# Reshaping a nanobody against the HMA domain of PacS

The target is the HMA domain of PacS, a probable copper-transporting ATPase from Synechococcus elongatus. Our nanobody covers two alanine-rich helices and their neighboring loops, a largely nonpolar surface with a few charged side chains.

Target sequence: NQQTLTLRGMGCAACAGRIEALIQALPGVQECSVNFGAEQAQVCYDPALTQVAAIQAAIEAAGYHAF

Starting nanobody: QVQLVESGGGLVQAGGSLRLSCAASGFTGTPELNWWYRQAPGKEREWVAAITLRDGGPWYADSVKGRFTISRDNAKNTVYLQMNSLKPEDTAVYYCNVAVEDSSGRFELYWGQGTQVTVSA

The predicted pose of the binder on its target:
């Protein structure tokens, strides 16, 4: 599955890289690309192993919001 | 030394309950995010539940919503997974993991050893 999430609260481009690396490390996530300027994350994941909710939880833990 | 220790697994009949614990020690801060994952025989790990210290959680996989509850005891630095109405398909090794932000702002993931949950028909 592929999902685009709207992000809020990112203050810098380095924040986008932190979130991208965290999401990429999660079991079941195949690809993650966080675009600071667009305030979006594009995530490809295996729905048998994970769900978008787990990805949202990681973004919230980093101090941001995902919609 | 950073350690995560899961406990509380066991054998239970369908419809029963178990509470799993994930105790964290050796961290230089409070872990911001905890997940539970599980791995059934012959399958890859799948996500079960998540909780953070921040607003916005907890989160659950669709297959466990309404049956499992994740909670946190910050004083003990321990996360719990209350599993009710267990089904044979919940049989798996359950793992907790945590994300911890290091001094450079990078997240590190740590995994526990797992605890076996077996649900008999």
């Amino acid at each position: 599955n592929q999902q685009t999430l709207t992000l809020r609260g990112m203050g810098c481009a380095a924040c986008a890289g932190r979130i991208e690396a965290l999401i990429q490390a999660l079991p079941g996530v195949q690809e993650c690309s966080v675009n600071f300027g667009a305030e979006q994350a594009q995530v490809c994941y295996d729905p048998a192993l994970t769900q978008v909710a787990a990805i949202q939880a990681a973004i919230e833990a980093a101090g941001y919001h995902a919609f | 030394q950073v350690q995560l220790v899961e406990s509380g697994g066991g054998l239970v009949q369908a419809g029963g309950s178990l509470r799993l614990s994930c105790a964290a020690s050796g961290f230089t801060g409070t872990p911001e995010l905890n997940w539970w994952y599980r791995q059934a025989p012959g399958k890859e790990r799948e996500w079960v539940a998540a909780i953070t210290l921040r607003d916005g959680g907890p989160w659950y996989a669709d297959s466990v919503k309404g049956r499992f509850t994740i909670s946190r005891d910050n004083a003990k630095n321990t996360v719990y997974l209350q599993m009710n109405s267990l089904k044979p398909e919940d049989t798996a090794v359950y793992y907790c993991n945590v994300a911890v932000e290091d001094s450079s702002g990078r997240f590190e993931l740590y995994w526990g050893q797992g605890t076996q949950v077996t649900v008999s028909a």

All structures and binding effects here are computed, and none has been tested experimentally. Numbering runs sequentially along each chain rather than following an antibody scheme. Every substitution is in the nanobody, and each design is compared with the parent sequence, the best one so far.

## Arginine 54 to leucine, aspartate 55 to asparagine, phenylalanine 107 to isoleucine

This design is a poorer predicted binder. In CDR2, Leu54 cannot make arginine's hydrogen bond to the backbone of target Ala61, while position 55 remains peripheral. In CDR3, Ile107 keeps target Leu22 but trades Ala62 for Arg18 and Ala21.

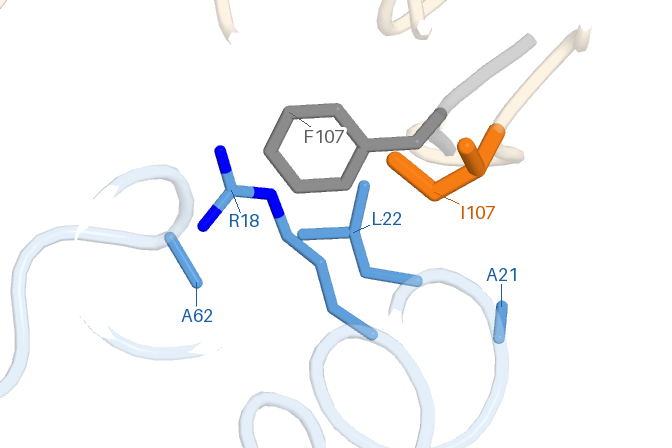
Phenylalanine 107 (gray, old) to isoleucine (orange, new), with target Arg18, Ala21, Leu22 and Ala62 (blue). The close-ups each come from a single predicted structure, whose polar contacts are dashed; some don't hold up in repeat predictions, and the text doesn't count them.

## Glycine 57 to arginine, alanine 99 to leucine

Predicted binding is essentially unchanged, so the parent stays. Arg57 forms a salt bridge with target Glu60, and Leu99 in CDR3 reaches target Leu22. Lost packing at the nanobody's Trp35, Glu46 and Trp47 may offset these gains.

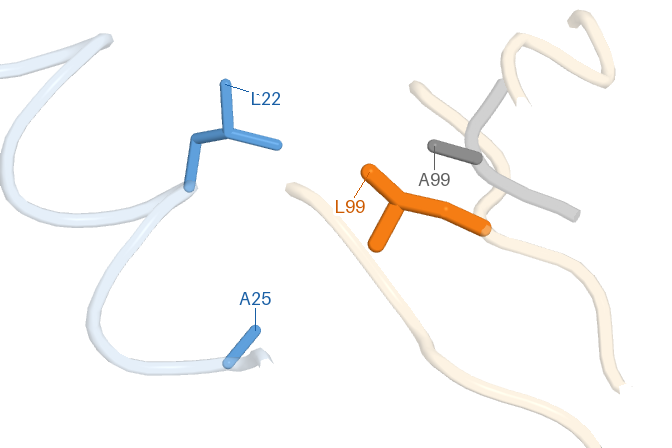
Alanine 99 to leucine, with target Leu22 and Ala25.

## Leucine 33 to isoleucine, arginine 54 to glutamate

The pair makes little difference to predicted binding and is set aside. Ile33 in CDR1 keeps target Ala57 and Ala61 but loses Ala58. Glu54 leaves the interface, suggesting that arginine's hydrogen bond is dispensable.

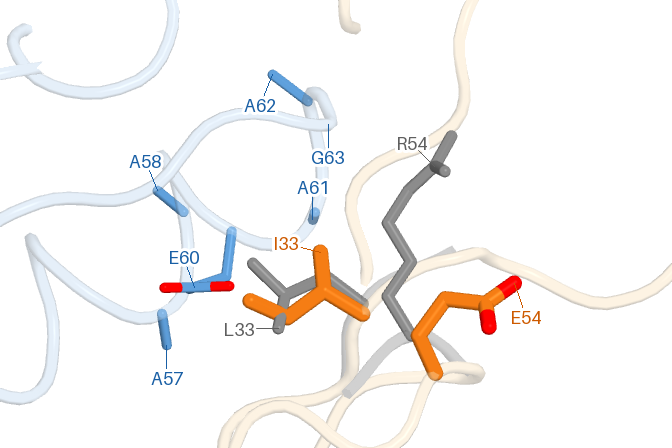
Leucine 33 to isoleucine and arginine 54 to glutamate, with target Ala57, Ala58 and Glu60 through Gly63.

## Alanine 99 to leucine, leucine 109 to asparagine

These substitutions are predicted to strengthen binding greatly, and both enter the parent sequence. Leu109 rested against target Ala25, whereas the Asn109 amide hydrogen-bonds to that residue's backbone. Leu99 only grazes target Leu22, Ala25 and Leu26, and the nanobody's Glu101 and Phe107 gain packing against target Arg18. The new hydrogen bond is a plausible contributor, though neither substitution is tested alone.

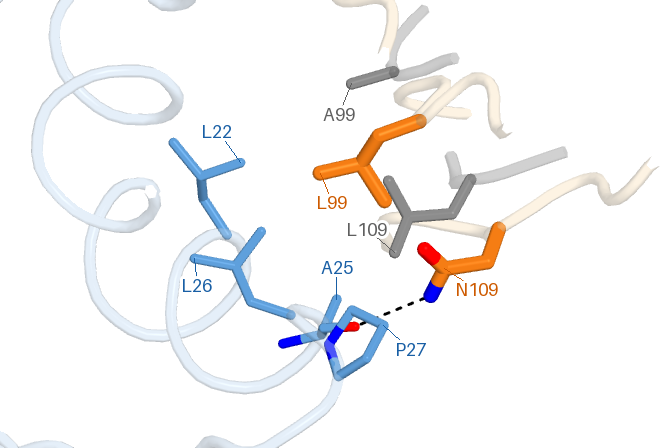
Leucine 109 to asparagine and alanine 99 to leucine, with target Leu22, Ala25, Leu26 and Pro27.

## Glutamate 32 to asparagine, leucine 33 to arginine, leucine 99 to valine

The result is a much poorer predicted binder. Arg33 keeps target Ala61 and reaches Leu22, but brings positive charge near target Arg18, where repulsion is likely. Positions 32 and 99 touch only lightly before and after.

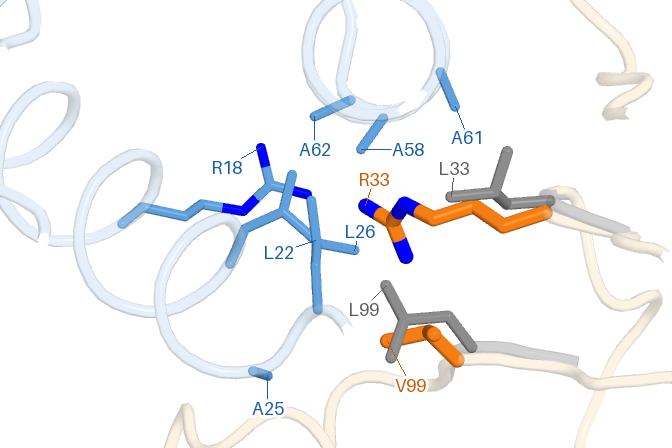
Leucine 33 to arginine and leucine 99 to valine, with target residues including Arg18, Leu22 and Ala61.

## Leucine 33 to asparagine, arginine 54 to glycine, glutamate 101 to arginine

Together these are predicted to weaken binding. Glu101 in CDR3 formed a salt bridge with target Arg18, and Arg101 turns that attraction into a meeting of like charges. Asn33 and Gly54 also give up packing against target Ala61.

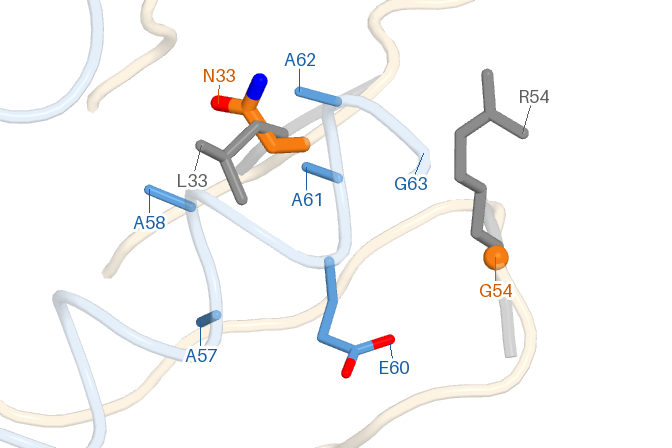
Arginine 54 to glycine and leucine 33 to asparagine, with target Ala57, Ala58 and Glu60 through Gly63.

## Glutamate 32 to leucine, threonine 52 to phenylalanine, tryptophan 59 to glutamine

Predicted binding weakens sharply. Phe52 adds target Ala57 to threonine's contact with Ala61, but Gln59 loses tryptophan's packing on target Glu60, and Leu32 sits clear. The nanobody's framework also lets go of target Leu49, including Trp47's backbone hydrogen bond, which suggests a wider disturbance.

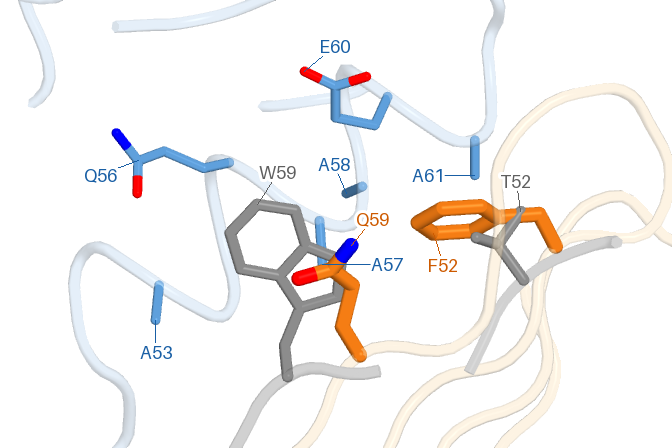
Threonine 52 to phenylalanine and tryptophan 59 to glutamine, with target residues including Ala57, Glu60 and Ala61.

## Tryptophan 35 to valine, threonine 52 to isoleucine, phenylalanine 107 to valine

This combination gives a poorer predicted binder. Trp35 spanned target Leu26, Ala54 and Ala58, a patch that valine seems too short to reach. Val107 trades target Arg18 for Ala25, while Ile52 adds packing on target Glu60.

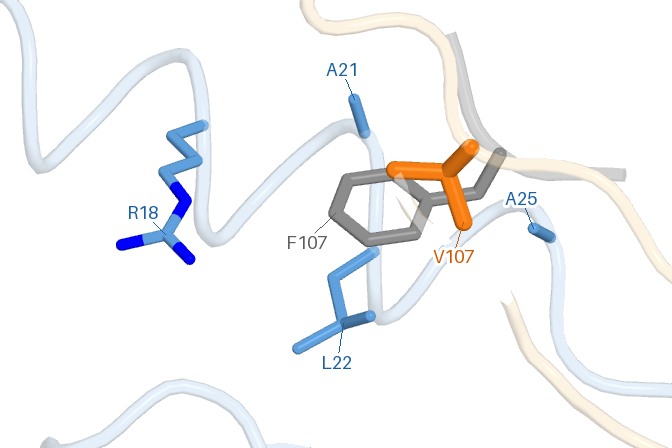
Phenylalanine 107 to valine, with target Arg18, Ala21, Leu22 and Ala25.

## Leucine 99 to methionine, phenylalanine 107 to leucine

The design is predicted to bind far more weakly. Met99 settles against target Leu22, but Leu107 keeps only that leucine from the Arg18, Ala21 and Leu22 patch that phenylalanine covered. Losing the broad ring may be the larger cost.

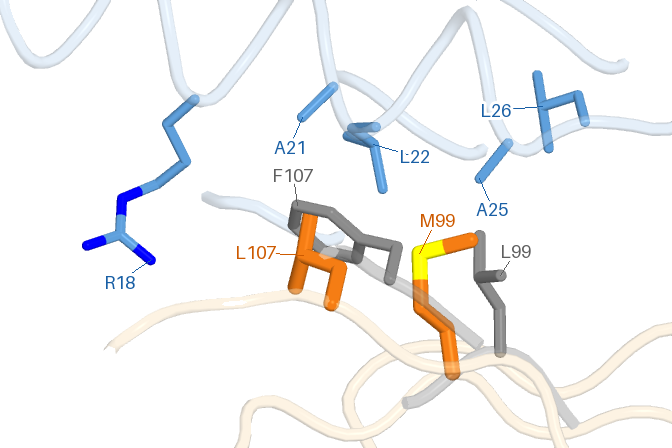
Phenylalanine 107 to leucine and leucine 99 to methionine, with target Arg18, Ala21, Leu22, Ala25 and Leu26.

## Arginine 54 to glutamate, tryptophan 59 to arginine, glycine 105 to glutamate

These changes weaken predicted binding. Arg59 hydrogen-bonds to target Gln56 and the Ala53 backbone, but loses tryptophan's packing on Glu60. Glu54 disengages and position 105 stays marginal. Extra hydrogen bonds do not guarantee a gain.

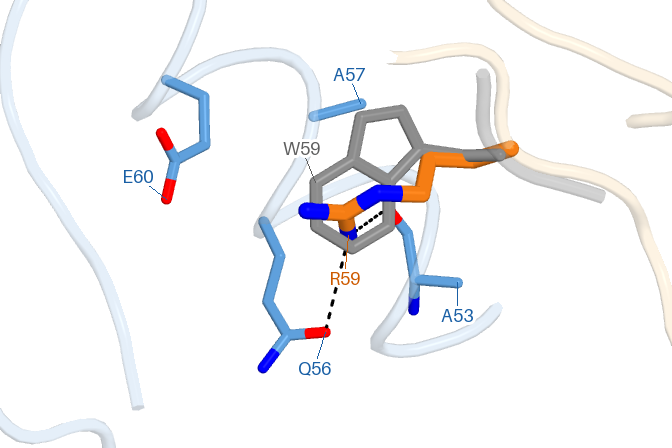
Tryptophan 59 to arginine, with target Ala53, Gln56, Ala57 and Glu60.

## Leucine 33 to proline, glutamate 101 to threonine, asparagine 109 to arginine

Here we get a far poorer predicted binder. Pro33 leaves target Ala61, Thr101 loses the salt bridge to target Arg18, and Arg109 loses the hydrogen bond to target Ala25. Any of these losses could contribute.

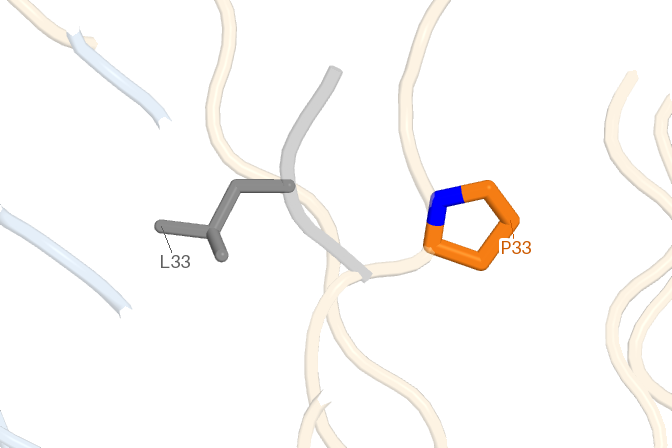
Leucine 33 to proline, with the old binder laid onto the new pose and no target residue close enough to draw.

## Threonine 52 to lysine, leucine 53 to arginine, glycine 57 to arginine

This design is a better predicted binder and becomes the parent sequence. Arg57 supplies a salt bridge to target Glu60 that glycine could not. Lys52 loosens threonine's contact with target Ala61, position 53 remains clear, and the nanobody's Arg54 disengages. Positive charge near the target glutamate may help, although Arg57 brought no net gain in its earlier pairing.

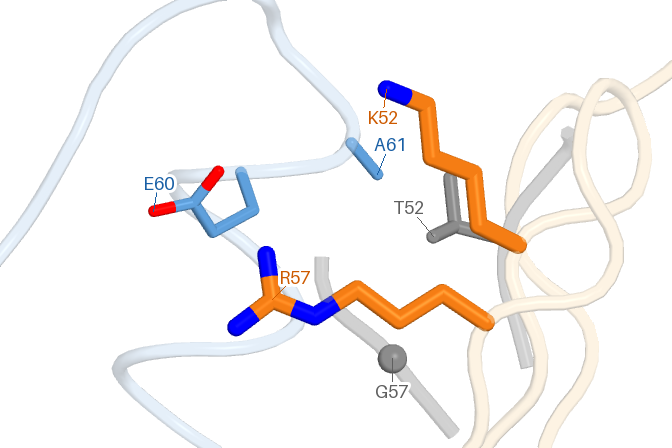
Threonine 52 to lysine and glycine 57 to arginine, with target Glu60 and Ala61.

## Alanine 50 to threonine, glutamate 101 to lysine, phenylalanine 107 to leucine

The substitutions are predicted to weaken binding severely. Lys101 loses the salt bridge to target Arg18, while Leu107 abandons phenylalanine's patch for target Ala25. Position 50 still only brushes target Ala57, so CDR3 is the likelier cause.

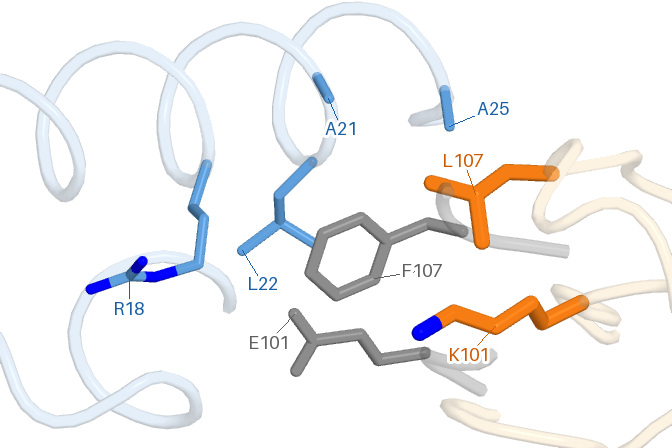
Phenylalanine 107 to leucine and glutamate 101 to lysine, with target Arg18, Ala21, Leu22 and Ala25.

## Leucine 33 to tyrosine, tryptophan 59 to alanine, phenylalanine 107 to tryptophan

A poorer predicted binder results. Trp107 keeps phenylalanine's partners, but Tyr33 loses target Ala58. Ala59 no longer covers target Ala57 and Glu60, probably because a methyl group cannot replace a broad ring.

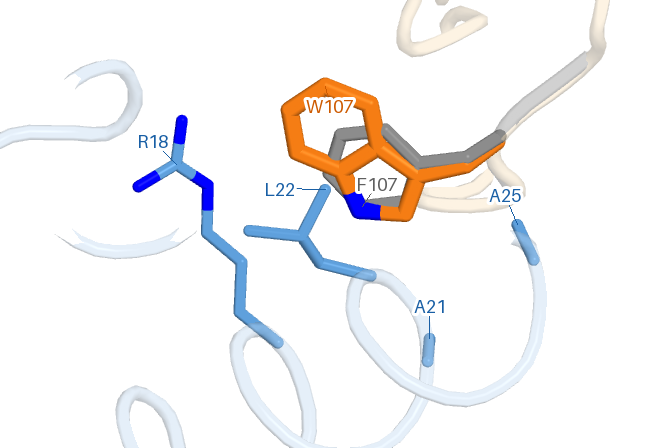
Phenylalanine 107 to tryptophan, with target Arg18, Ala21, Leu22 and Ala25.

## Tryptophan 59 to phenylalanine, leucine 99 to alanine, asparagine 109 to glutamine

Binding is predicted to be much weaker. Yet Phe59 still covers target Ala57 and Glu60, and Gln109 retains the hydrogen bond to target Ala25. Ala99 gives up only light touches, so the contacts do not explain so large a drop.

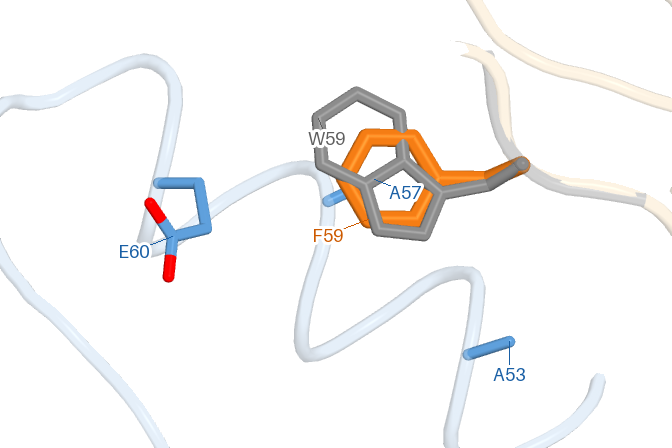
Tryptophan 59 to phenylalanine, with target Ala53, Ala57 and Glu60.

## Leucine 33 to glutamine, lysine 52 to tyrosine

This pair is predicted to weaken binding. Gln33 loses target Ala57 and places a polar amide against nonpolar alanines, a possible mismatch. Tyr52 packs more closely on target Glu60 and Ala61 but removes a positive charge there.

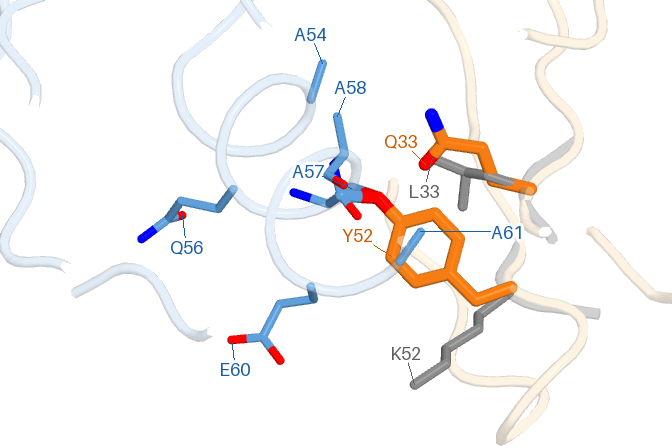
Leucine 33 to glutamine and lysine 52 to tyrosine, with target residues including Ala57, Ala58, Glu60 and Ala61.

## Leucine 99 to glutamine, glutamate 101 to leucine, phenylalanine 107 to proline

The outcome is a much poorer predicted binder. Leu101 cannot form the salt bridge to target Arg18, and Pro107 loses both that arginine and target Leu22. Gln99 keeps leucine's light contacts but makes them more polar.

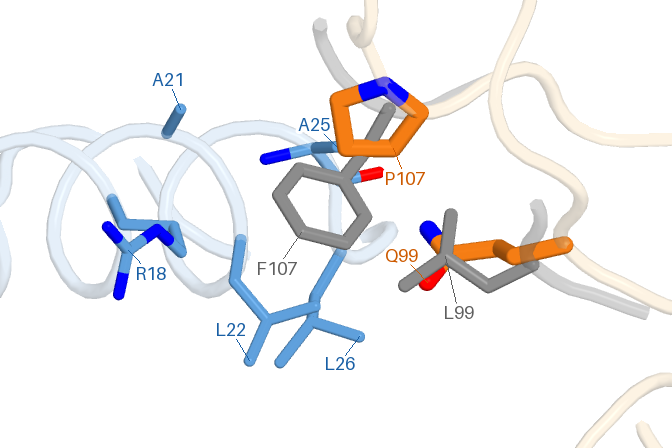
Phenylalanine 107 to proline and leucine 99 to glutamine, with target Arg18, Ala21, Leu22, Ala25 and Leu26.

## Arginine 54 to lysine, leucine 99 to methionine, serine 104 to aspartate

These substitutions strengthen predicted binding, and all pass into the parent sequence. Flexible Met99 packs against target Leu22, Ala25 and Leu26, which leucine only skimmed, and the nanobody's Pro31 gains target Leu22 and Ala61. Positions 54 and 104 make no steady contact. Methionine is a plausible contributor, and its earlier poor showing may reflect the accompanying loss of Phe107.

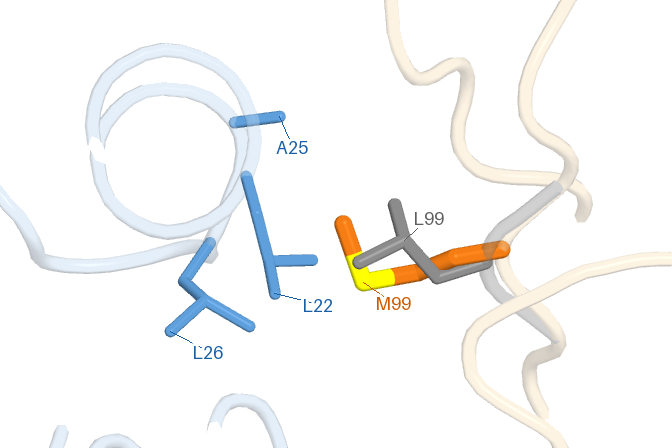
Leucine 99 to methionine, with target Leu22, Ala25 and Leu26.

## Aspartate 55 to lysine, glycine 105 to serine, glutamate 108 to arginine

The design is a poorer predicted binder. Positions 55 and 108 stay off the target, and Ser105 only brushes target Arg18 and Ala21. The nanobody's Pro31 and Leu33 lose packing, so the effect may be indirect.

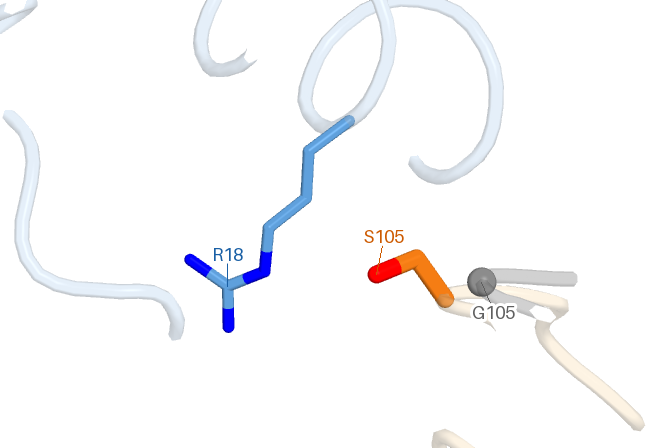
Glycine 105 to serine, with target Arg18.

## The final sequence and the surface it fits

The best design carries Lys52, Arg53, Lys54, Arg57, Met99, Asp104 and Asn109. It is a far better predicted binder than the starting nanobody, with a confidently modeled interface.

Final nanobody: QVQLVESGGGLVQAGGSLRLSCAASGFTGTPELNWWYRQAPGKEREWVAAIKRKDGRPWYADSVKGRFTISRDNAKNTVYLQMNSLKPEDTAVYYCNVMVEDSDGRFENYWGQGTQVTVSA

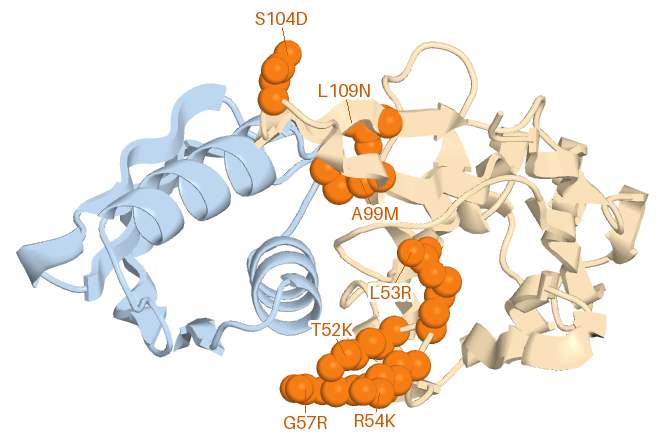
The final complex, with the target pale blue, the nanobody pale orange and side chains that differ from the start as orange spheres.

Because the substitutions come in groups, the preferences at single positions are inferences. The predictions favor nonpolar cover for the target's helices: leucine at nanobody position 33 and tryptophans at 35 and 59 over the alanine-rich stretch, with methionine at 99 and phenylalanine at 107 around target Leu22. The framework, including Trp47, holds the loop at target Leu49.

They also favor matched polar partners: Glu101 for target Arg18, Arg57 for target Glu60, and Asn109 for the backbone of target Ala25. The designs predicted to bind more weakly suggest avoiding positive charge near target Arg18, polar residues or proline at nanobody position 33, and smaller replacements for the rings at 35, 59 and 107.